# Side-chain replacements in a minibinder against a bacterial prophage protein

The target is a bacterial prophage protein.

Target sequence: MNTLDKLLDISSRIEHLESAAEWIAKETIHTDSGISQTGTLICVLADEVREAIYQLARDLEGPTEEDERIH

Starting minibinder: MSEIKKEKLKIILEIIDIMEEILEDLQEIKKAQGMANDKERIAYAVSVEKKIVEKQEKLMELKKKLEELEEEEEEEEE

Structure prediction before any mutation:
Amino acid sequence: MNTLDKLLDISSRIEHLESAAEWIAKETIHTDSGISQTGTLICVLADEVREAIYQLARDLEGPTEEDERIH
Amino acid sequence: MSEIKKEKLKIILEIIDIMEEILEDLQEIKKAQGMANDKERIAYAVSVEKKIVEKQEKLMELKKKLEELEEEEEEEEE
Repeated sequence: MNTLDKLLDISSRIEHLESAAEWIAKETIHTDSGISQTGTLICVLADEVREAIYQLARDLEGPTEEDERIH
Repeated sequence: MSEIKKEKLKIILEIIDIMEEILEDLQEIKKAQGMANDKERIAYAVSVEKKIVEKQEKLMELKKKLEELEEEEEEEEE
């Protein structure tokens, strides 16, 4: 099962999302406030999603079912 | 991993997909600012803005589902 690998890939996507959204928000803050505010919204939501991903990753490390029998 | 956590992951992936689409839509609006025909420029920008609004509505729906799953998870966990 590669669920942890999927979570790491998702974390990378979130970092890219937030970086791009921040750049757009800063570039447009004086020229198009609607675009700038949409970029800021994405940054805020990306932070919320990042926290949810960290919580899932911790759950995989703590409550991960391992084969408790040693083979 | 629990069924609730699997559903949370599915919803998070959908949210990320939509956020990436909105960023692409924002870039399309910036590109349209270079169009010479004012009528075509405005019509295109309105159509892209409509897509963004629809995607924002979907994001709010997904965020609500995620919050509901987090509440259900707390009820099941001590």

All structures and effects described here come from computational prediction, and none has been confirmed by experiment.

## 1. E20K/L23F

If E20K/L23F is applied to the binder, predicted binding falls sharply. In the binder's first helix, Glu20 forms a salt bridge with target Arg13 and touches Leu17, while Leu23 rests against target Leu17, Ala21 and Ile42. The variant cannot be placed reliably. Lysine may repel the arginine and phenylalanine may crowd the hydrophobic surface, but the two effects cannot be separated.

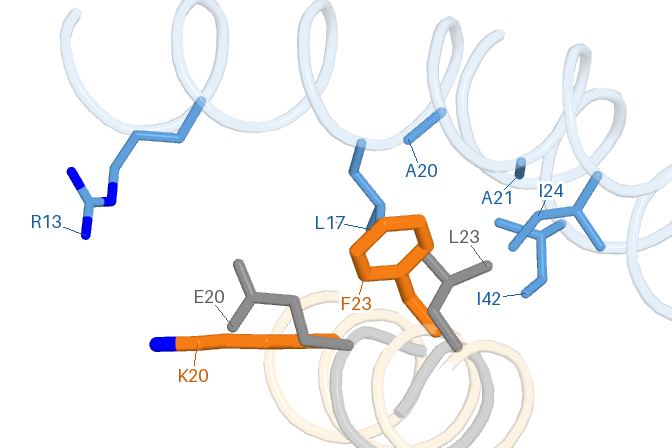
E20K/L23F near target Arg13, Leu17, Ala21 and Ile42, with old side chains gray, new ones orange and target residues blue. Here and below, any dashes link polar atoms that lie close in one sampled model; the text counts only contacts that most of the models share.

## 2. I16T/L23I

For this binder, I16T/L23I helps predicted binding. The smaller Thr16 keeps isoleucine's contacts with target Ile10, Arg13 and Ile14 but releases Val49. Ile23 holds target Ala21 and Ile42 and trades Leu17 for Ile24. Binder Leu9, Ile12 and Met19 also pick up target Leu7, Ile10 and Ala46, respectively, suggesting that the helix settles more snugly. Both replacements are carried forward.

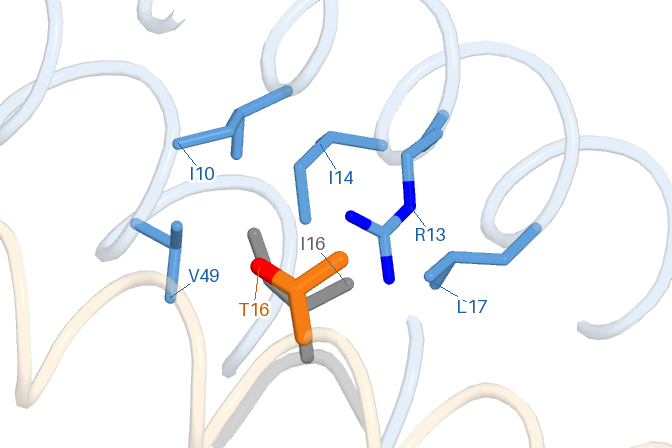
I16T beside target Ile10, Arg13, Ile14 and Val49.

## 3. D17N/D38S

The predicted affinity conferred by D17N/D38S roughly equals that of the best design so far. Binder Asn17 hydrogen-bonds to target Arg13 where aspartate made a salt bridge, so a neutral partner seems sufficient. Position 38, in a binder loop, has no persistent contact with either side chain. Neither replacement is kept.

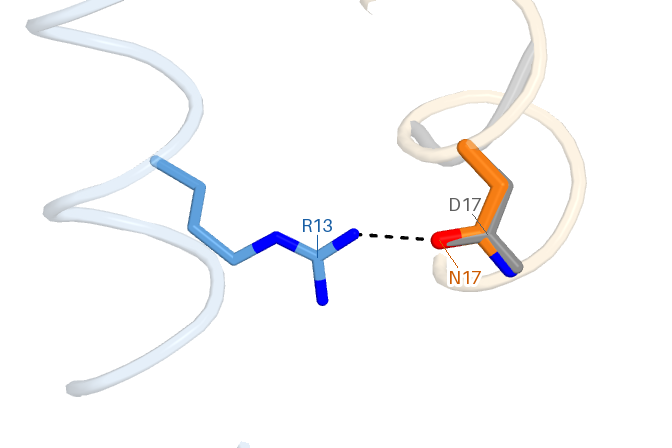
D17N beside target Arg13.

## 4. I12F/T16Y

With I12F/T16Y, binding is expected to drop steeply. Binder Ile12 fits against target Ile10, Ala52 and Ile53, and Thr16, a turn along, against Ile10, Arg13 and Ile14. The variant yields no trustworthy complex. Aromatic rings on successive turns probably demand more room than this closely fitted surface offers, though either might do the damage alone.

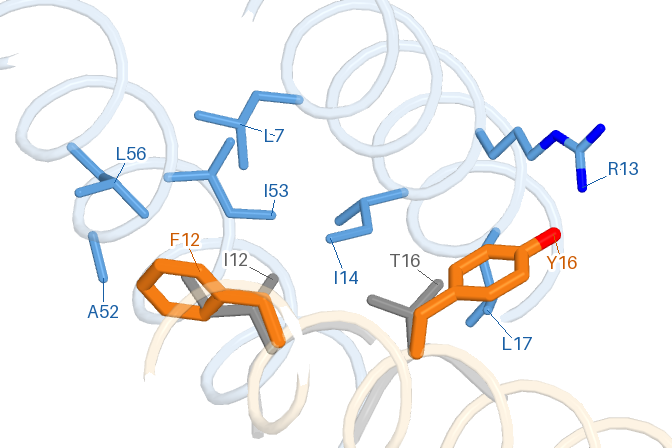
I12F/T16Y among target Arg13, Ile14, Ala52 and Ile53.

## 5. I12L/K63R

I12L/K63R is essentially neutral for predicted binding. Leu12 keeps target Ala52 and Ile53 and exchanges Ile10 for Val49. In the binder's second helix, Arg63 preserves lysine's salt bridge to target Glu48 and adds contact with Leu45, while binder Thr16 slips off target Ile10 and Ile14. These conservative replacements seem to redistribute contacts without net gain, and are set aside.

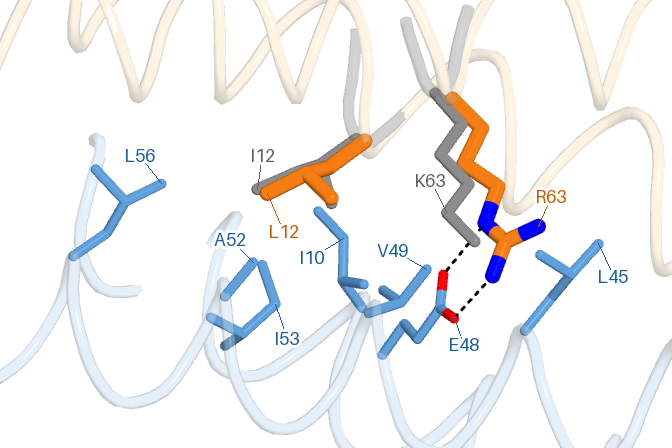
I12L/K63R with target Ile10, Leu45, Glu48, Val49, Ala52 and Ile53.

## 6. M19F/Q56T

The computed affinity with M19F/Q56T trails that of the best design so far by a wide margin. Binder Met19 lies among target Leu17, Ile42, Leu45 and Ala46; phenylalanine leaves Leu17 and reaches Ile14 and Val49. In the second helix, Thr56 only grazes target Leu41, which glutamine contacted. Binder Lys5 also loses its salt bridge to target Asp59. The rigid ring may shift the helix where flexible methionine could adapt, although the shortening at 56 may contribute.

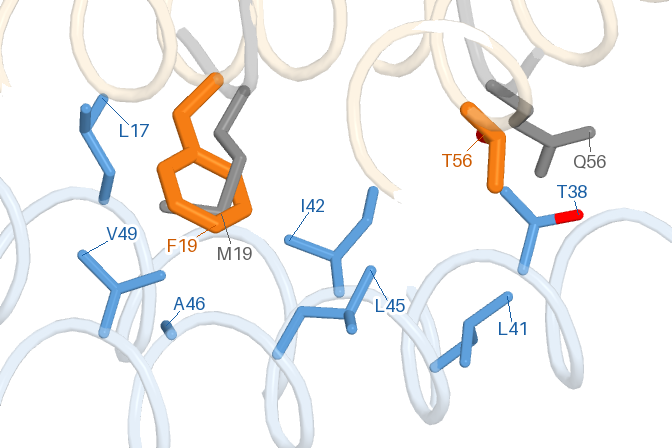
M19F/Q56T near target Leu17, Leu41, Ile42, Leu45 and Val49.

## 7. L9M/L13F

If the binder takes L9M/L13F, predicted binding goes down. Met9 retains target Leu7 and extends to Thr3, and Phe13 meets target Ile10 as leucine did. Binder Ile12, however, loses Ile10. The added bulk may disturb the fit around that residue, but the contacts give only a partial explanation.

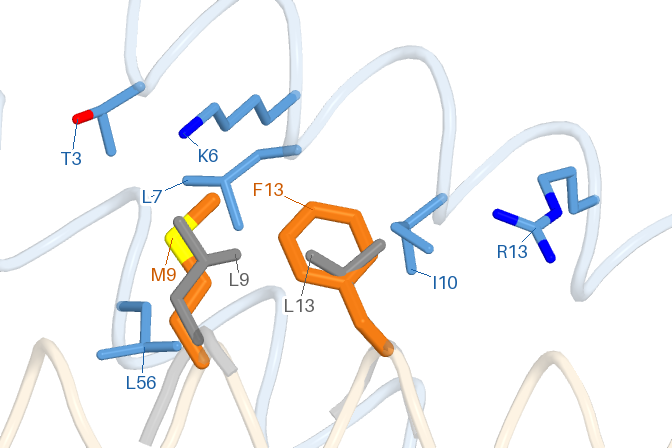
L9M/L13F beside target Thr3, Leu7 and Ile10.

## 8. K8F/I12P

For this binder, K8F/I12P severely hinders predicted binding. Binder Lys8 has no stable partner, whereas Ile12 sits against target Ile10, Ala52 and Ile53. No dependable binding arrangement emerges. Proline is the natural suspect, since it removes a backbone hydrogen bond within the helix and shrinks a packed side chain, but Phe8 is not tested separately.

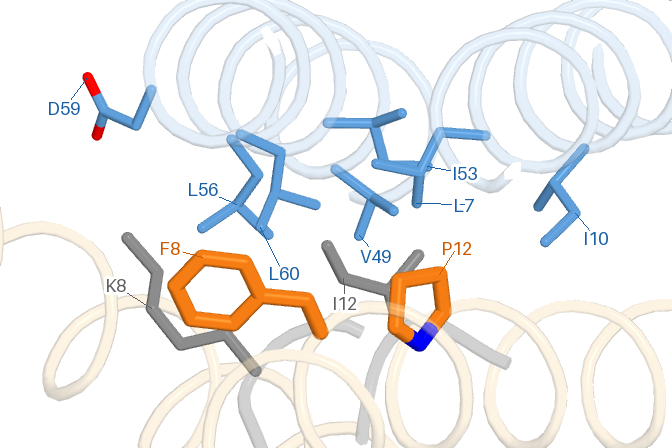
K8F/I12P near target Ile10, Ile53, Leu56 and Asp59.

## 9. L26I/Q33R

The modelled affinity conferred by L26I/Q33R exceeds that of the best design so far. Ile26 keeps leucine's contacts with target Ile24 and Ile35 and gives up Thr38. Further along the first helix, Arg33 forms a salt bridge with Asp32 in a target loop, where glutamine had no lasting contact. Binder Ile15 gains target Val49, while Leu9 and Met19 lose Leu7 and Ala46. The new charge pair is a plausible source of the gain, though it is not isolated. Both replacements are carried forward.

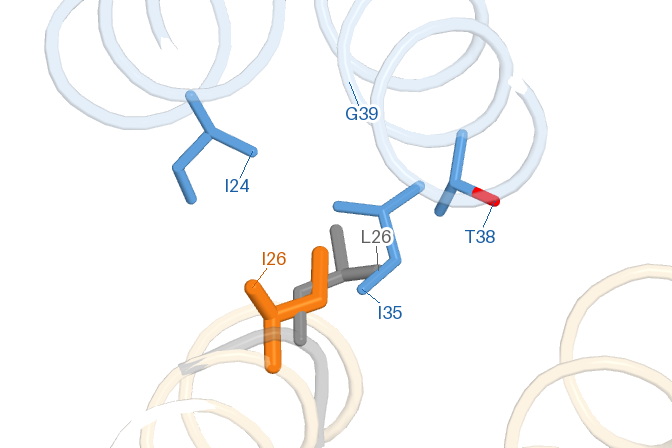
L26I beside target Ile24, Ile35 and Thr38.

## 10. D17N/E57K

If D17N/E57K is applied, predicted binding stays about level. Binder Asn17 again substitutes a hydrogen bond for the salt bridge to target Arg13, perhaps tolerated because binder Glu20 still supplies a negative charge. Position 57, in the second helix, holds no steady contact with either charge. The best design so far stands.

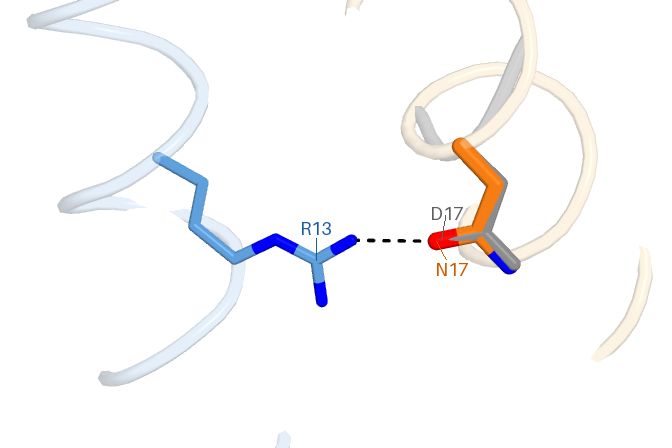
D17N next to target Arg13.

## 11. L9K/R33S

L9K/R33S is predicted to hinder binding greatly. Binder Leu9 now only brushes a largely hydrophobic target patch including Leu7, Ile10 and Leu56, with Lys6 alongside. Lysine would bring a positive charge into that setting, while Ser33 cannot maintain the salt bridge to target Asp32. The variant's position is too uncertain to show which matters more.

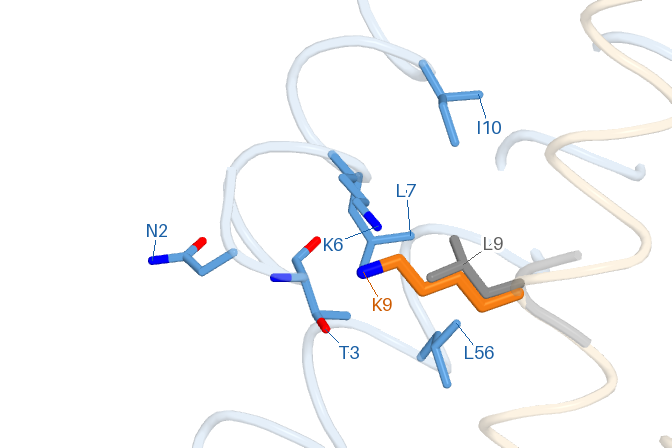
L9K, with the variant laid onto the earlier design's pose, near target Lys6, Leu7, Ile10 and Leu56.

## 12. M1H/I26F

The expected affinity with M1H/I26F falls far short of the best design so far. At the binder's N-terminus, histidine loses methionine's contacts with target Thr3 and Leu60. Phe26 still touches target Ile24 and Ile35, but binder Ile23 parts from target Ile42. The ring may prop the helix away from the target, compounding the loss at the terminus.

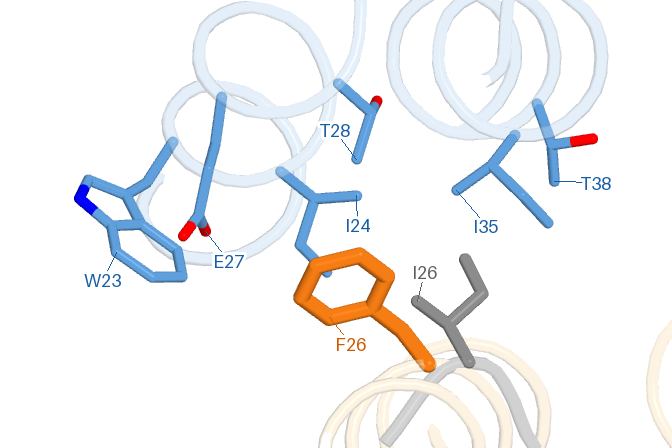
I26F among target Ile24, Glu27, Ile35 and Thr38.

## 13. L13V/K63Y

With L13V/K63Y in the binder, binding is predicted to decline. Val13 still touches target Ile10, though with a shorter side chain. Tyr63 keeps lysine's contact with target Leu45 and lies against Glu48, but offers it a hydrogen bond in place of a salt bridge. Since arginine was tolerated, the missing positive charge is a reasonable explanation, though valine may share responsibility.

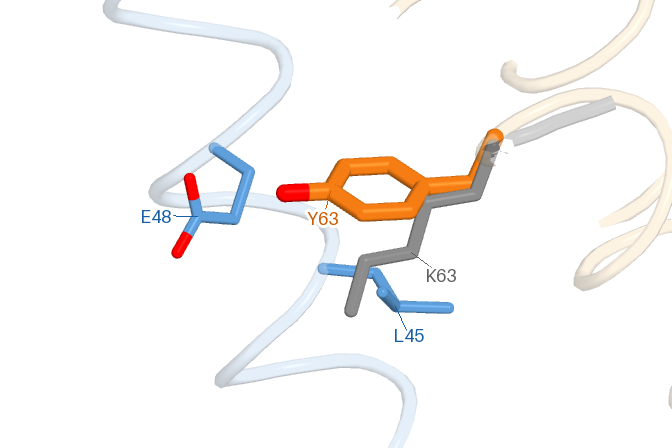
K63Y beside target Leu45 and Glu48.

## 14. M19V/I52D

For this binder, M19V/I52D lowers predicted binding substantially. Val19 retains target Leu17 and Ile42 but no longer reaches Leu45, and binder Ile23 loses target Ala21. In the second helix, Asp52 gives up isoleucine's glancing contact with target Thr38 and may also unsettle the binder's own packing. Together with the phenylalanine variant, this suggests that position 19 suits a long, flexible side chain, although neither replacement comes alone.

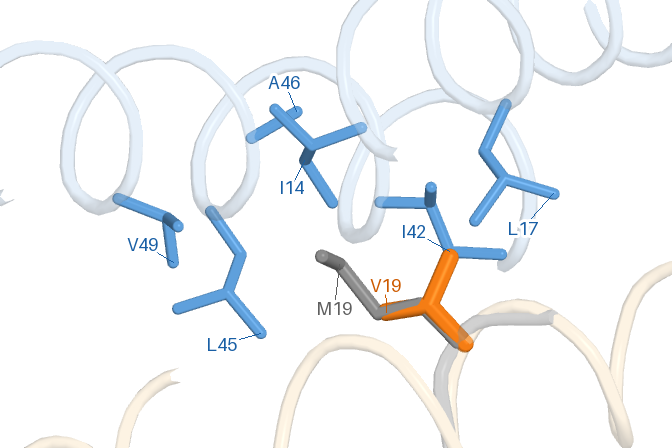
M19V among target Leu17, Ile42 and Leu45.

## 15. Q56T/L66E

The predicted affinity conferred by Q56T/L66E trails that of the best design so far. Binder Gln56 hydrogen-bonds to target Thr38 and leans on Leu41; the shorter threonine keeps only Leu41. Position 66 skims target Ala52 before and after, but now carries a charge. Binder Ile12 and Ile15 also lose target Ile53 and Val49. Both the missing hydrogen bond and looser hydrophobic packing could account for the decline.

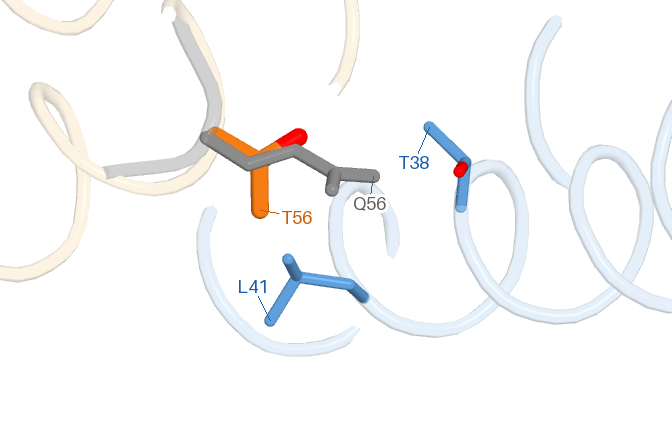
Q56T beside target Thr38 and Leu41.

## 16. E20D/K63W

If E20D/K63W is introduced, computed binding drops heavily. Binder Asp20 preserves the salt bridge to target Arg13 but loses Leu17. Trp63 spreads over target Leu45, Glu48 and Val49, with a hydrogen bond replacing the Glu48 salt bridge. Meanwhile binder Ile23 shifts from target Ala21 and Ile42 to Leu17. The broader contact at 63 apparently cannot offset the lost charge pair and the altered central packing.

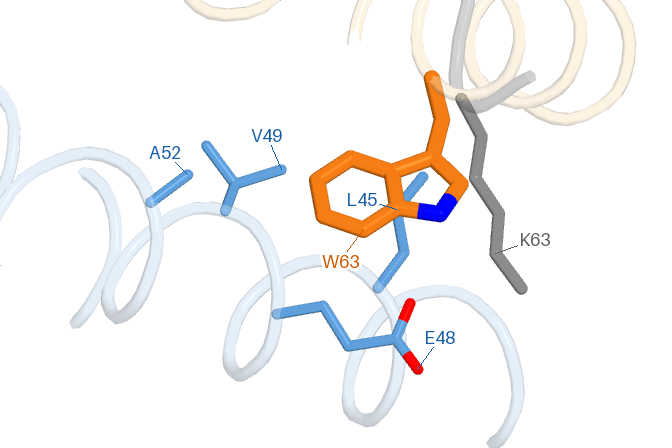
K63W against target Leu45, Glu48 and Val49.

## 17. L59Q/E73Q

L59Q/E73Q makes little difference to predicted binding. In the binder's second helix, Gln59 touches target Leu45 as leucine did. Gln73 hydrogen-bonds to target Asp59, relieving a close approach of negative charges, but binder Lys5 loses its salt bridge to that same aspartate. The gains and losses may cancel, and neither replacement is kept.

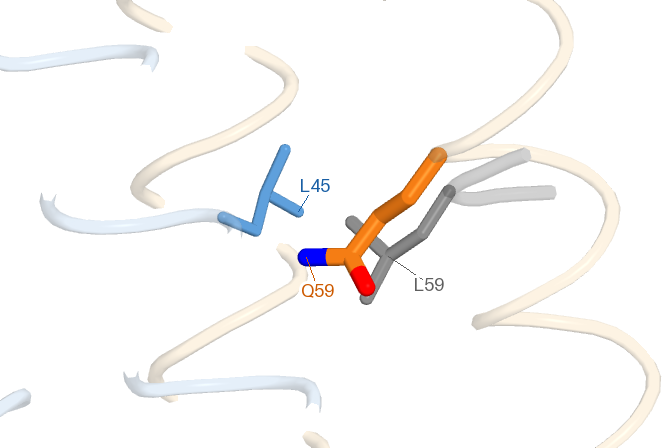
L59Q beside target Leu45.

## 18. T16V/I22S

The modelled affinity with T16V/I22S is below that of the best design so far. Val16, similar in shape to threonine but lacking its hydroxyl, keeps target Arg13 and Ile14 and loses Ile10. Ser22 scarcely reaches target Ile42, which isoleucine covered. Binder Gln56 also loses its hydrogen bond to target Thr38. Reduced hydrophobic coverage is a likely cause, so the result does not establish a need for the hydroxyl.

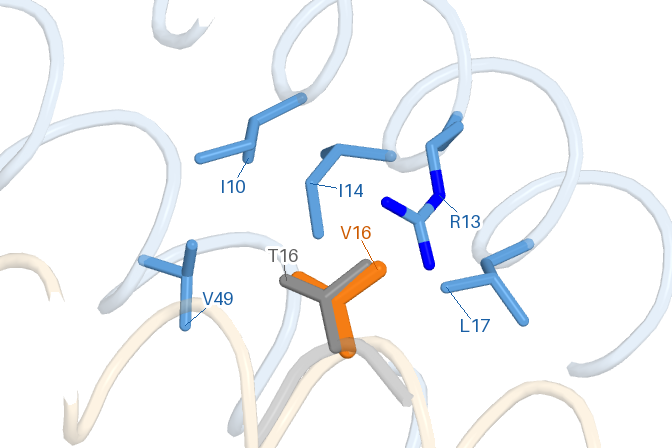
T16V among target Ile10, Arg13 and Ile14.

## What this target wants from a binder

The best design overall carries I16T/L23I/L26I/Q33R. It is predicted to bind far better than the starting design, with a confidently modelled interface.

Final minibinder: MSEIKKEKLKIILEITDIMEEIIEDIQEIKKARGMANDKERIAYAVSVEKKIVEKQEKLMELKKKLEELEEEEEEEEE

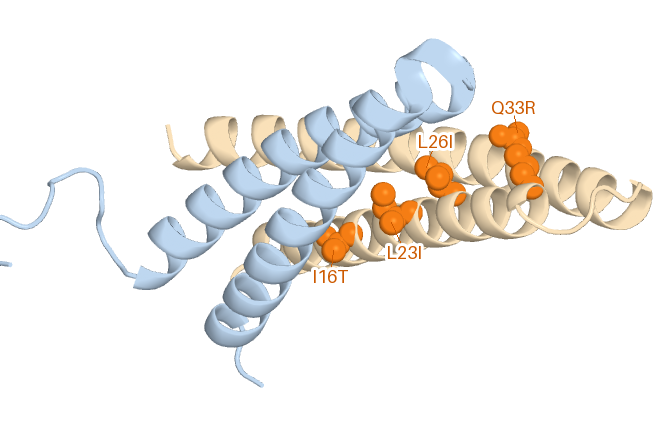
The final complex, with the target pale blue, the binder pale orange and side chains that differ from the start as orange spheres.

The predictions favor a closely fitted, mostly aliphatic face along the binder's first helix. Isoleucine or leucine at 12 meets target Ala52 and Ile53, Leu13 and compact Thr16 cover Ile10, and flexible Met19 spans Leu17, Ile42 and Leu45. Isoleucines at 22, 23, 26 and 29 continue the stripe across target Ile42, Ala21, Ile24 and Ile35, while Met1 touches Thr3 and Leu60.

Around this face, the predictions favor complementary polar partners: binder Glu20 for target Arg13, Arg33 for Asp32, lysine or arginine at 63 for Glu48, and Gln56 for Thr38. Binder Lys5 and Lys30 also pair with target Asp59 and Glu27. Position 17 accepts aspartate or asparagine, and the replacements at 38, 57, 59 and 73 are tolerated.

The features to avoid are aromatic rings on the contact face, proline within the first helix, added charges beside hydrophobic patches, and shortened side chains at 19, 20, 22 or 56. Because replacements come in pairs, these preferences are inferences about individual positions, but throughout, the predictions favor good fit and matched charge over added bulk.